# Reading an antibody interface on a LytTR family regulator

The target was a LytTR family transcriptional regulator from Eubacteriales, possibly a single domain of it: MQLSALNGNKNDTLINVDFDEIIYFETSTIIHKVILHCKNRQVEFYSKMKDVENMIDERFCRCHNSFLINKDKIKEIDKKNRIVYMINGEECLVSTRGIKKLLNSEKEI

The starting binder was an antibody Fv: VH: EVQLVESGGGLVQPGGSLRLSCVASGFTFSNYIMNWVRQAPGKGLEWLSYIYYGGDIIYYADSVKGRFTISRDNAKNSMYLQMNSLRAEDTAVYYCVRLTYGALDDDDSLVIDSWGQGTLVTVSS VL: DIVMTQSPLSLPVTPGEPASISCRSSQSLVNNGSNKLDWYLQKPGQSPQLLIYLTSYRASGVPDRFSGSGSGTDFTLKISRVEAEDVGVYYCMQNLNAFTFGQGTRLEIK

Structure prediction before any mutation:
Amino acid sequence: MQLSALNGNKNDTLINVDFDEIIYFETSTIIHKVILHCKNRQVEFYSKMKDVENMIDERFCRCHNSFLINKDKIKEIDKKNRIVYMINGEECLVSTRGIKKLLNSEKEI
Amino acid sequence: EVQLVESGGGLVQPGGSLRLSCVASGFTFSNYIMNWVRQAPGKGLEWLSYIYYGGDIIYYADSVKGRFTISRDNAKNSMYLQMNSLRAEDTAVYYCVRLTYGALDDDDSLVIDSWGQGTLVTVSS
Amino acid sequence: DIVMTQSPLSLPVTPGEPASISCRSSQSLVNNGSNKLDWYLQKPGQSPQLLIYLTSYRASGVPDRFSGSGSGTDFTLKISRVEAEDVGVYYCMQNLNAFTFGQGTRLEIK
Repeated sequence: MQLSALNGNKNDTLINVDFDEIIYFETSTIIHKVILHCKNRQVEFYSKMKDVENMIDERFCRCHNSFLINKDKIKEIDKKNRIVYMINGEECLVSTRGIKKLLNSEKEI
Repeated sequence: EVQLVESGGGLVQPGGSLRLSCVASGFTFSNYIMNWVRQAPGKGLEWLSYIYYGGDIIYYADSVKGRFTISRDNAKNSMYLQMNSLRAEDTAVYYCVRLTYGALDDDDSLVIDSWGQGTLVTVSS
Repeated sequence: DIVMTQSPLSLPVTPGEPASISCRSSQSLVNNGSNKLDWYLQKPGQSPQLLIYLTSYRASGVPDRFSGSGSGTDFTLKISRVEAEDVGVYYCMQNLNAFTFGQGTRLEIK
């Protein structure tokens, strides 16, 4: 399954990225753009995080207003500091509500 | 103890080039969005550019787009600003700054939480 | 492009009295119910420092005499009782779409 979106750094360029390559999404400092994080690259595209949630499947979790993570790419969860460490060495924040969502997902596995 | 140390400022002729460096310590540099901000003498602050963690996502203010190039070397904990086609109005103190999320739960706002001491660039004939 | 306009540009204040700084944006700063407006202080001879983010939240270590308010296009920073250490230039900054600073308000003790 792939995400298809319009590249925010190169107008008129389409992006196609397999869900298995996606580690997490992060909101951009530019309004109406989202950053897609893969193992070795980052791609900015036109979207809102809410709309991205409608384009992906249940492997992803909106754990924070700024972060939508692929649960299959989690390395470690630091519950005390509310940080999720991803397999690429990058960190995502988890809100108080988001930590509950992640824990419920672990129980379903 | 976050530290950001800029260097590479100096006197340069109009139309010339200059490369600024910022060396970071006290935090995991590769996990942070980094920026350049400048302040002309006696004037206010102007944001110039940011660069994301891996260096793939870059944005420039219109005032410097096409003339300035931001880059980073995460292995050296360093960020750079290559400045070309310099003009008198580029005379300023240039700050290296770090972005982070605010302390609020579920906060989606990035803030500038750390500033370097700045390096002076003077463009004059 | 978002234009940020501050007033006044110069603000002489008697110690112990209140101060108020206005910041106006050329367009609404609302995104997802939040107003993307921050305040920074640059004390004499220093780099700027964060005071307020998301309109009204004080950064760590900022005294409670500082407060921020506003919504949409109109924002205010208030200091309930000005102290000598509050001297400097105050900047608002939008962070809705990249970053834009206001032109600054110089607060001075008269």

On one side of the site, heavy CDR2 lay over target strands bearing Glu26, Ile35, His37 and Gln42 to Glu44, and shared the Thr29 to Ile31 loop with light CDR3. On the other, heavy CDR3 reached across target His64 to Phe67, Arg82, Leu93, Ser95 and Thr96.

Nothing here was measured; every structure and effect is a prediction. Numbering is sequential along each chain. Binder residues are labelled heavy or light, and unlabelled residues belong to the target. Each variant was made from the running best, initially the starting design.

## The heavy loops, from Thr29 to Arg82

The first variant combined heavy Tyr52Leu and heavy Leu99Gly. The tyrosine had hydrogen-bonded to the Thr29 backbone and rested against Ile35, while the leucine only grazed Thr29. Carrying both mutations, the binder was predicted to bind far more weakly than the running best. It could not be placed reliably on the target, so its contacts were unknown. Losing the tyrosine's ring and hydroxyl, or loosening the base of heavy CDR3 with glycine, could each have contributed.

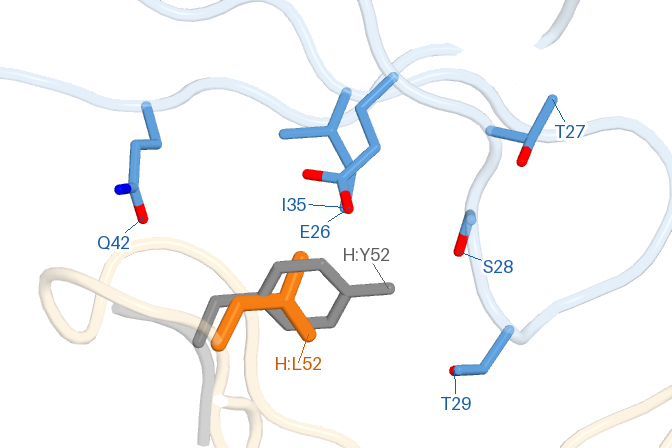
Heavy Tyr52Leu overlaid on the earlier pose near Thr29 and Ile35, with the old side chain gray, the new one orange and target residues blue. Throughout, dashed lines are the polar contacts of just the one model drawn; the text follows the consensus of the predictions, so the two can differ.

Heavy Leu110Ile altered another residue that just brushed Thr29. The predicted binding outlook was neutral, and the mutation was not kept. Isoleucine packed against Thr29, while heavy Tyr52 traded its bond to the Thr29 backbone for one to Glu26 and gained contact with His37. These gains and losses may have cancelled.

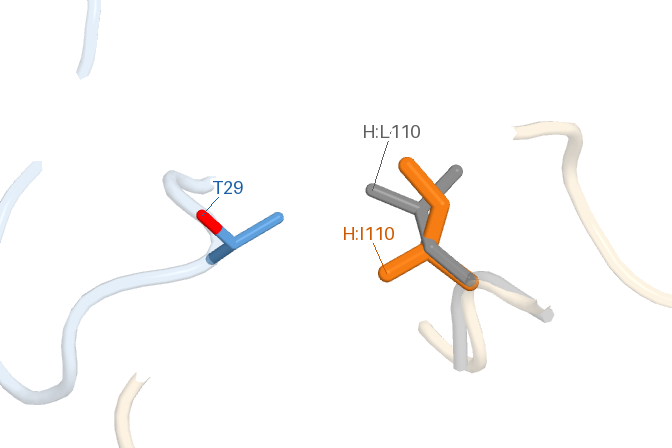
Heavy Leu110Ile beside target Thr29.

Heavy Asp105Ala trimmed a residue that had formed a salt bridge with Arg82, lain against Ser95 and Thr96, and hydrogen-bonded to the side chain and backbone of Thr96. Our model estimated that it diminished binding. Alanine offered only a bond from its backbone to His64, and neighbouring heavy Asp106 lost part of its hold on Asn65 and its contact with Ser95. The carboxylate probably both gripped the target and positioned the loop.

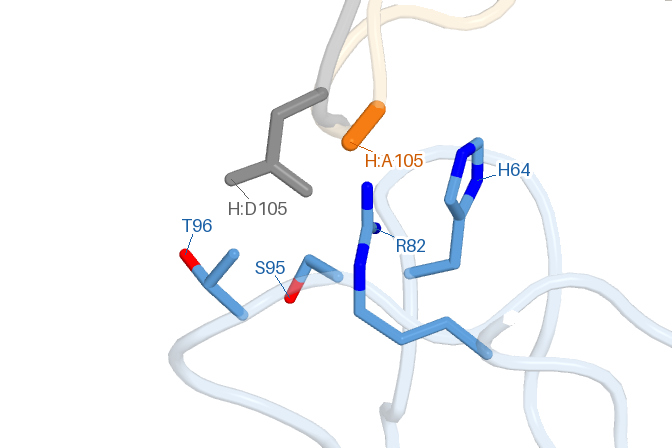
Heavy Asp105Ala with target His64, Arg82, Ser95 and Thr96.

Heavy Leu99Phe came together with heavy Tyr101Asp. The leucine had been marginally in touch with Thr29; the tyrosine had bonded to Glu26 and nestled against Ser66, Phe67 and Leu93. With this pair, predicted binding was severely impaired, and no dependable pose emerged. Aspartate would remove aromatic packing and put a negative charge near Glu26, although crowding by the new phenylalanine could also have mattered.

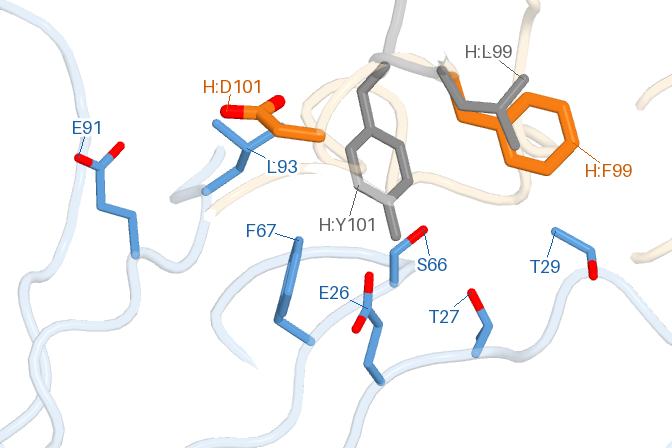
Heavy Tyr101Asp and heavy Leu99Phe overlaid on the earlier pose near Glu26, Thr29, Phe67 and Leu93.

## The Glu91 edge and the heavy CDR3 aspartates

The next variant paired heavy Asn31Lys with light Asn97Trp. The heavy asparagine had bonded to Glu91, and the light one had touched Ile31 and bonded to its backbone. The computed outlook was strongly negative. Lysine made a salt bridge with Glu91 and tryptophan covered Ile30 and Ile31, but the bond to the Ile31 backbone vanished. So did the bond from the heavy Asp106 backbone to Asn65 and the contact of light Phe99 with Thr29. Added charge pairing and bulk apparently did not compensate for a disturbed fit.

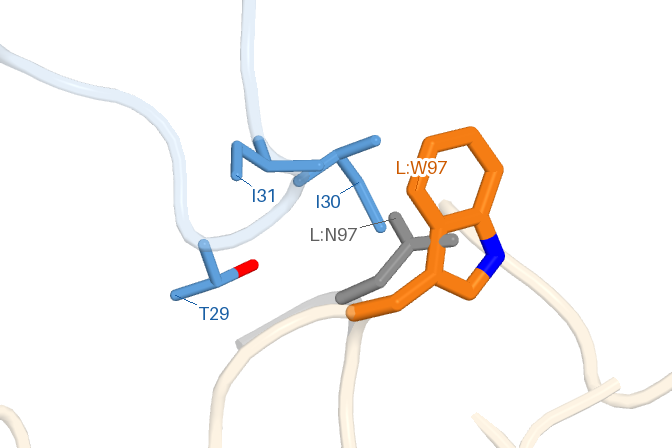
Light Asn97Trp against target Thr29, Ile30 and Ile31.

Heavy Asn31Asp and heavy Asp105Asn swapped amide and acid at the partners of Glu91 and of Arg82 and Thr96, respectively. Our model estimated a large loss of binding and could not settle on a pose. Because both shapes were nearly preserved, charge was the likely cause: one mutation put an acid near Glu91, and the other removed the acid facing Arg82. Their shares could not be separated.

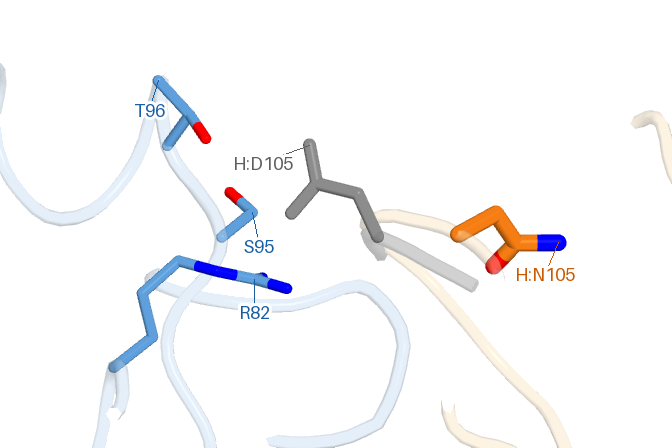
Heavy Asp105Asn with target Arg82, Ser95 and Thr96.

Heavy Tyr53His was tried with heavy Asp105Tyr. The original tyrosine had bonded to Glu26 and packed against it and His37, while the aspartate had linked Arg82 and Thr96. Carrying these mutations, the binder was expected to be much weaker. Histidine lay against Gln42 instead, the new tyrosine merely skimmed His64, and heavy Asp106 lost its bond to the Asn65 backbone. Polar anchors seemed to have given way on both sides of the site.

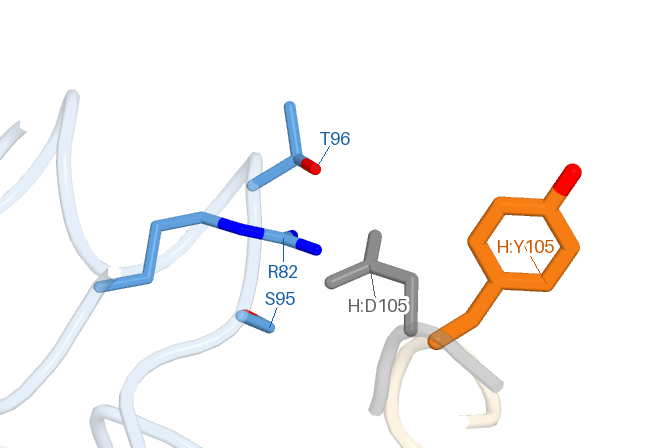
Heavy Asp105Tyr near target Arg82, Ser95 and Thr96.

Heavy Asp106Thr and light Phe99Leu followed. The aspartate had bonded with Asn65 and packed against it and Ser95; the phenylalanine had leaned on Thr29. The predicted outlook was negative. Threonine retained only the bond from its own backbone to Asn65, and leucine made no lasting contact. A short, branched side chain may have suited this polar patch poorly, but neither mutation was tested alone.

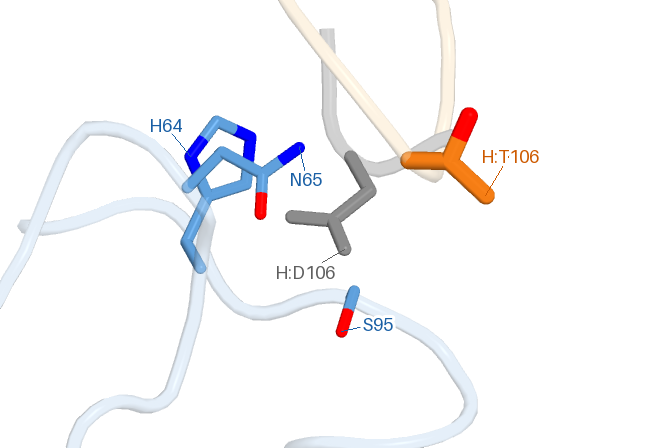
Heavy Asp106Thr with target His64, Asn65 and Ser95.

Heavy Asn31Gln and light Asn31Val changed a residue bonded to Glu91 and one that scarcely reached Ile31. Our model estimated essentially no change in binding, and neither was carried forward. Glutamine rested on Glu91 and bonded to the Gly89 backbone, while valine had no stable partner. One hydrogen bond plausibly replaced another, and the light position had little to lose.

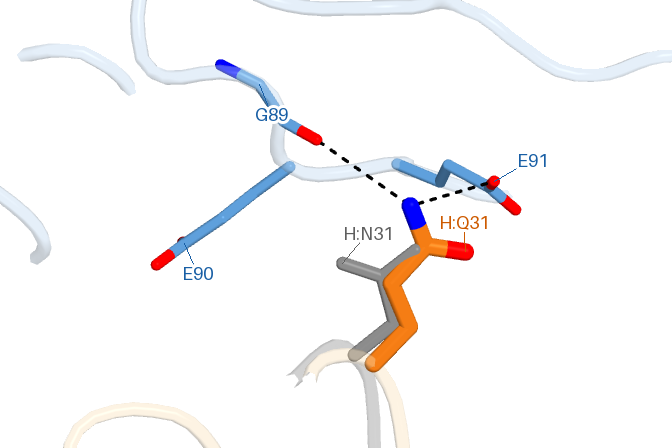
Heavy Asn31Gln beside target Gly89, Glu90 and Glu91.

## Light CDR3 and the Thr29 loop

Light Ala98Gly removed the methyl group from a residue that bonded to Thr29 backbone to backbone. With glycine there, predicted binding was about level with the running best, which stayed in place. The bond survived, suggesting that the main chain did the work at this position.

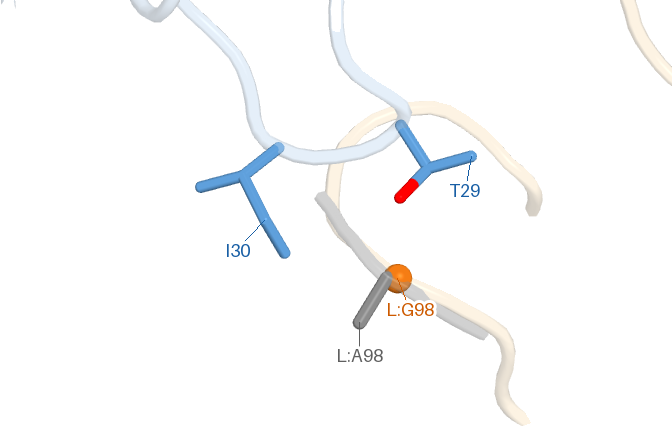
Light Ala98Gly next to target Thr29 and Ile30.

Light Ala98Pro put a ring on that same Thr29 partner. The modelled outlook was unfavorable. Proline touched Ile30 and light Asn31 settled against Ile31, but the backbone bond disappeared. Light Asn97 also lost its bond to Ile31, and light Phe99 its contact with Thr29. Proline has no amide hydrogen and restricts backbone shape, which could explain why it fared differently from glycine.

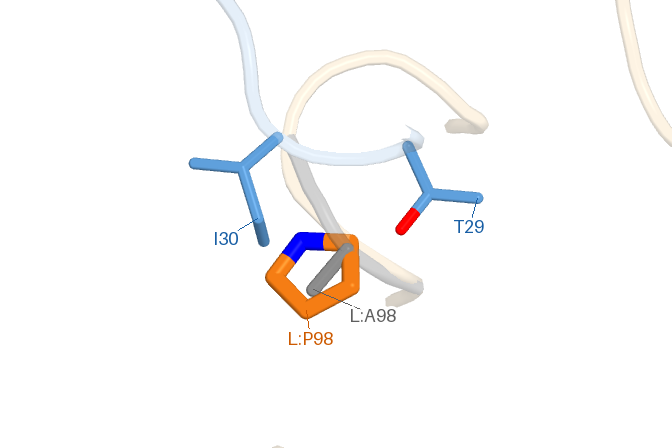
Light Ala98Pro next to target Thr29 and Ile30.

Light Leu96Tyr, at a residue resting on Ile31, was combined with heavy Tyr101Asp, again replacing the ring between Glu26, Ser66, Phe67 and Leu93. Our model estimated sharply diminished binding, with no trustworthy pose to inspect. Both variants containing heavy Tyr101Asp behaved this way, which cast suspicion on it without isolating it.

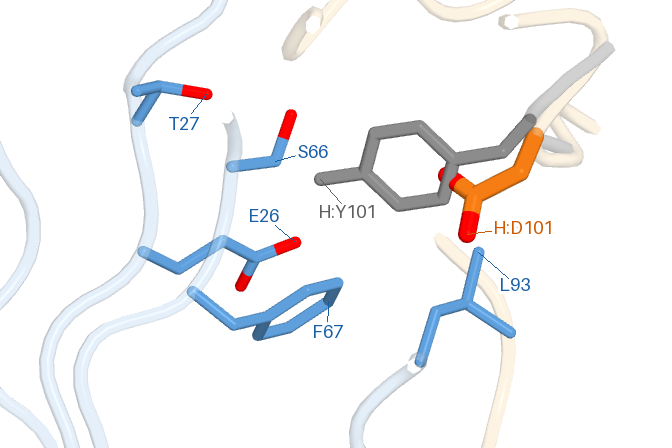
Heavy Tyr101Asp overlaid on the earlier pose among target Glu26, Ser66, Phe67 and Leu93.

## Heavy CDR3 around Ser95

Heavy Thr100Ser and heavy Asp106Glu changed a residue with no consistent target contact and the aspartate lying against Asn65 and Ser95. Carrying both, the binder was predicted to bind better, and it became the running best. Glutamate preserved the aspartate's contacts while adding a hydrogen bond to Ser95 and a salt bridge with Arg97. Serine still had no steady partner, and light Phe99 let go of Thr29. The longer reach of the acid was the likeliest explanation, though an indirect effect of serine remained possible.

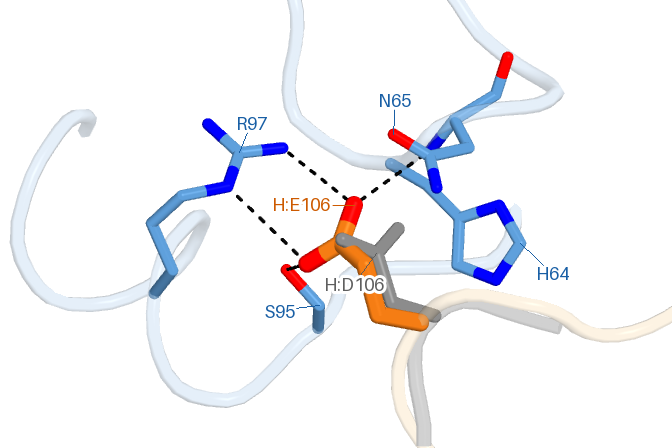
Heavy Asp106Glu with target Asn65, Ser95 and Arg97.

On this new background, heavy Asp105Leu replaced the acid that engaged Arg82, Ser95 and Thr96 and whose backbone now bonded to His64. The predicted outlook was very poor. Leucine only lay against Arg82, and heavy Glu106 lost its Arg97 salt bridge and much of its hold on Asn65. As with alanine and tyrosine here, removing the carboxylate appeared to unseat the next residue too.

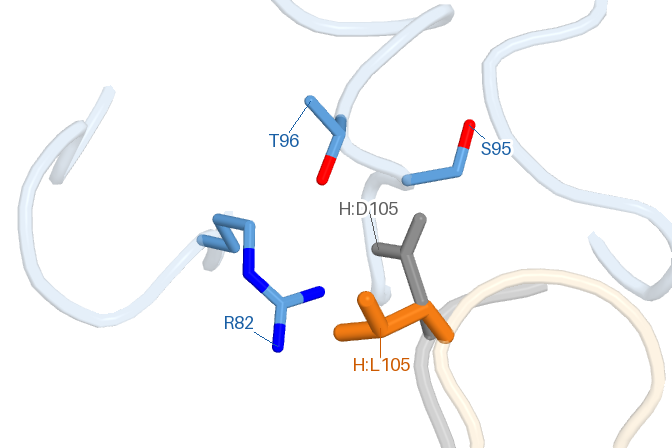
Heavy Asp105Leu facing target Arg82, Ser95 and Thr96.

## Heavy CDR2 and the Gln42 strand

Heavy Gly54Asn added a side chain where the running best made only glancing contact with Gln42. Our model estimated that it boosted binding, so it was carried forward into a new running best. Asparagine packed against Gln42, and heavy Asp56 now also touched that residue and bonded to its backbone. Asparagine tolerates many of the turn conformations that glycine adopts, so it may have filled a gap while seating the loop against the strand.

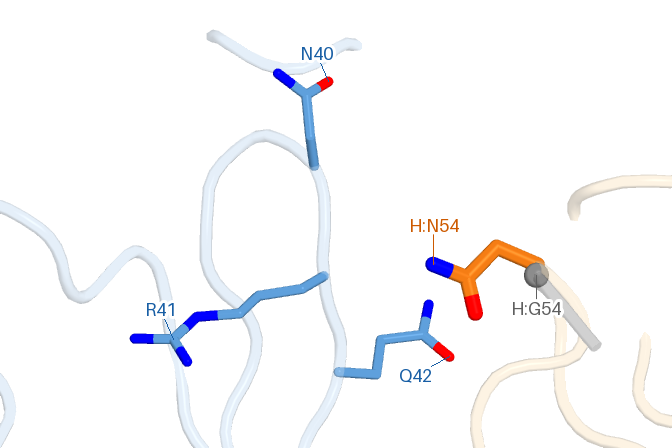
Heavy Gly54Asn beside target Asn40, Arg41 and Gln42.

Heavy Tyr53Arg came with heavy Leu104Ala. The tyrosine had bonded to Glu26 and packed against Glu26, His37 and Gln42; the leucine had just grazed Arg82. With these mutations, modelled binding was impaired. Arginine formed a salt bridge with Glu26 but lacked the ring's packing, alanine had no regular contact, and heavy Asp108 came to touch Asn65. Together with the earlier histidine variant, this hinted that tyrosine's fit mattered, though both tests included a second mutation.

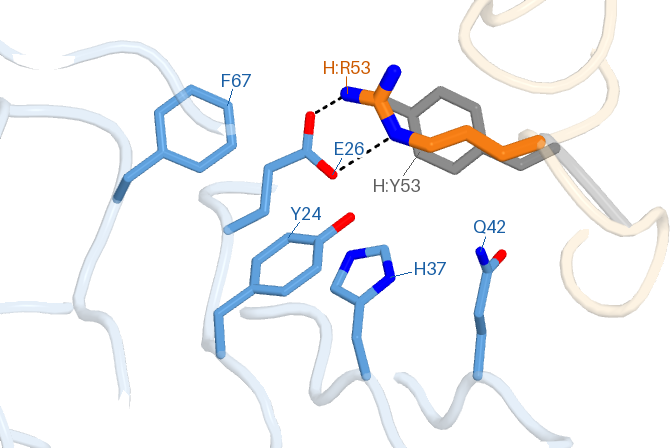
Heavy Tyr53Arg among target Glu26, His37 and Gln42.

Heavy Ile57Phe enlarged a side chain seated on Ile35, Gln42, Val43 and Glu44. The computed outlook was negative. Phenylalanine kept those partners and also reached Asn9, but heavy Tyr53 and heavy Asn54 came off Gln42, and heavy Asp56 lost its bond to that backbone. The larger ring probably propped the rest of the loop away from the strand.

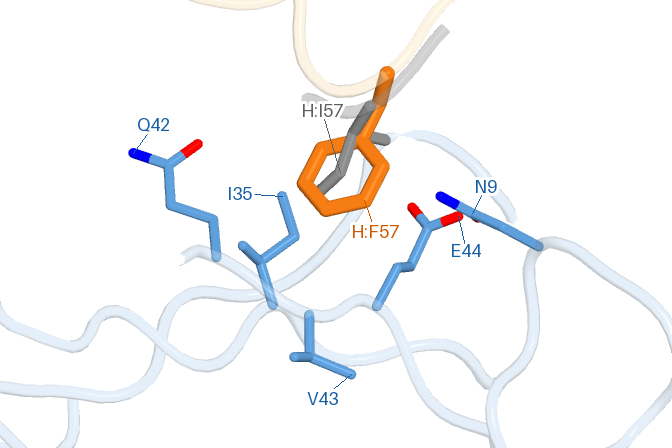
Heavy Ile57Phe with target Asn9, Ile35 and Gln42 to Glu44.

## The whole interface

The best design by predicted binding carried heavy Gly54Asn, heavy Thr100Ser and heavy Asp106Glu, with the light chain unchanged: VH: EVQLVESGGGLVQPGGSLRLSCVASGFTFSNYIMNWVRQAPGKGLEWLSYIYYNGDIIYYADSVKGRFTISRDNAKNSMYLQMNSLRAEDTAVYYCVRLSYGALDEDDSLVIDSWGQGTLVTVSS VL: DIVMTQSPLSLPVTPGEPASISCRSSQSLVNNGSNKLDWYLQKPGQSPQLLIYLTSYRASGVPDRFSGSGSGTDFTLKISRVEAEDVGVYYCMQNLNAFTFGQGTRLEIK

Its interface was modelled with confidence. Heavy Glu106 still bonded to Ser95 and the Asn65 backbone, but the Arg97 salt bridge did not persist, so that contact deserves less weight.

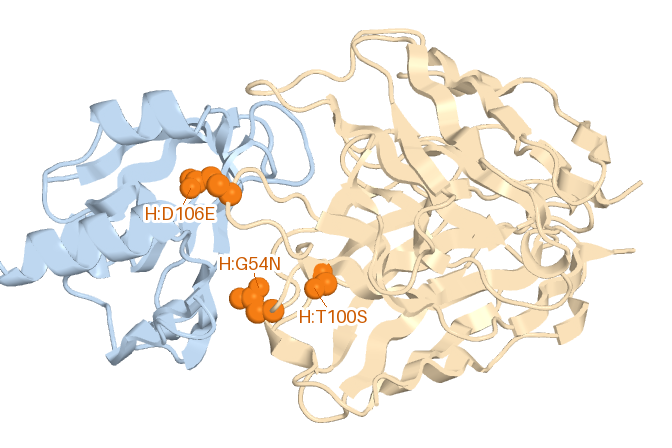
The final complex, with the target pale blue, the binder pale orange and the side chains that differ from the start as orange spheres.

In heavy CDR3, the predictions favored an aspartate at heavy 105 facing Arg82 and Thr96, since every variant that replaced it fared worse. Beside it they favored a longer acid at heavy 106, tested only alongside heavy Ser100. Paired mutations also supported keeping tyrosines at heavy 52, 53 and 101, where rings supplied packing along with hydrogen bonds to Thr29 or Glu26. Along the Gln42 strand, the preference was for asparagine over glycine at heavy 54 and isoleucine over phenylalanine at heavy 57.

In light CDR3, the predictions favored preserving bonds to the target backbone, with alanine or glycine at light 98 and, less certainly, asparagine at light 97. They argued against proline at light 98, probably against an acid near Glu26, and against bulky replacements that gain a contact of their own while costing their neighbours theirs.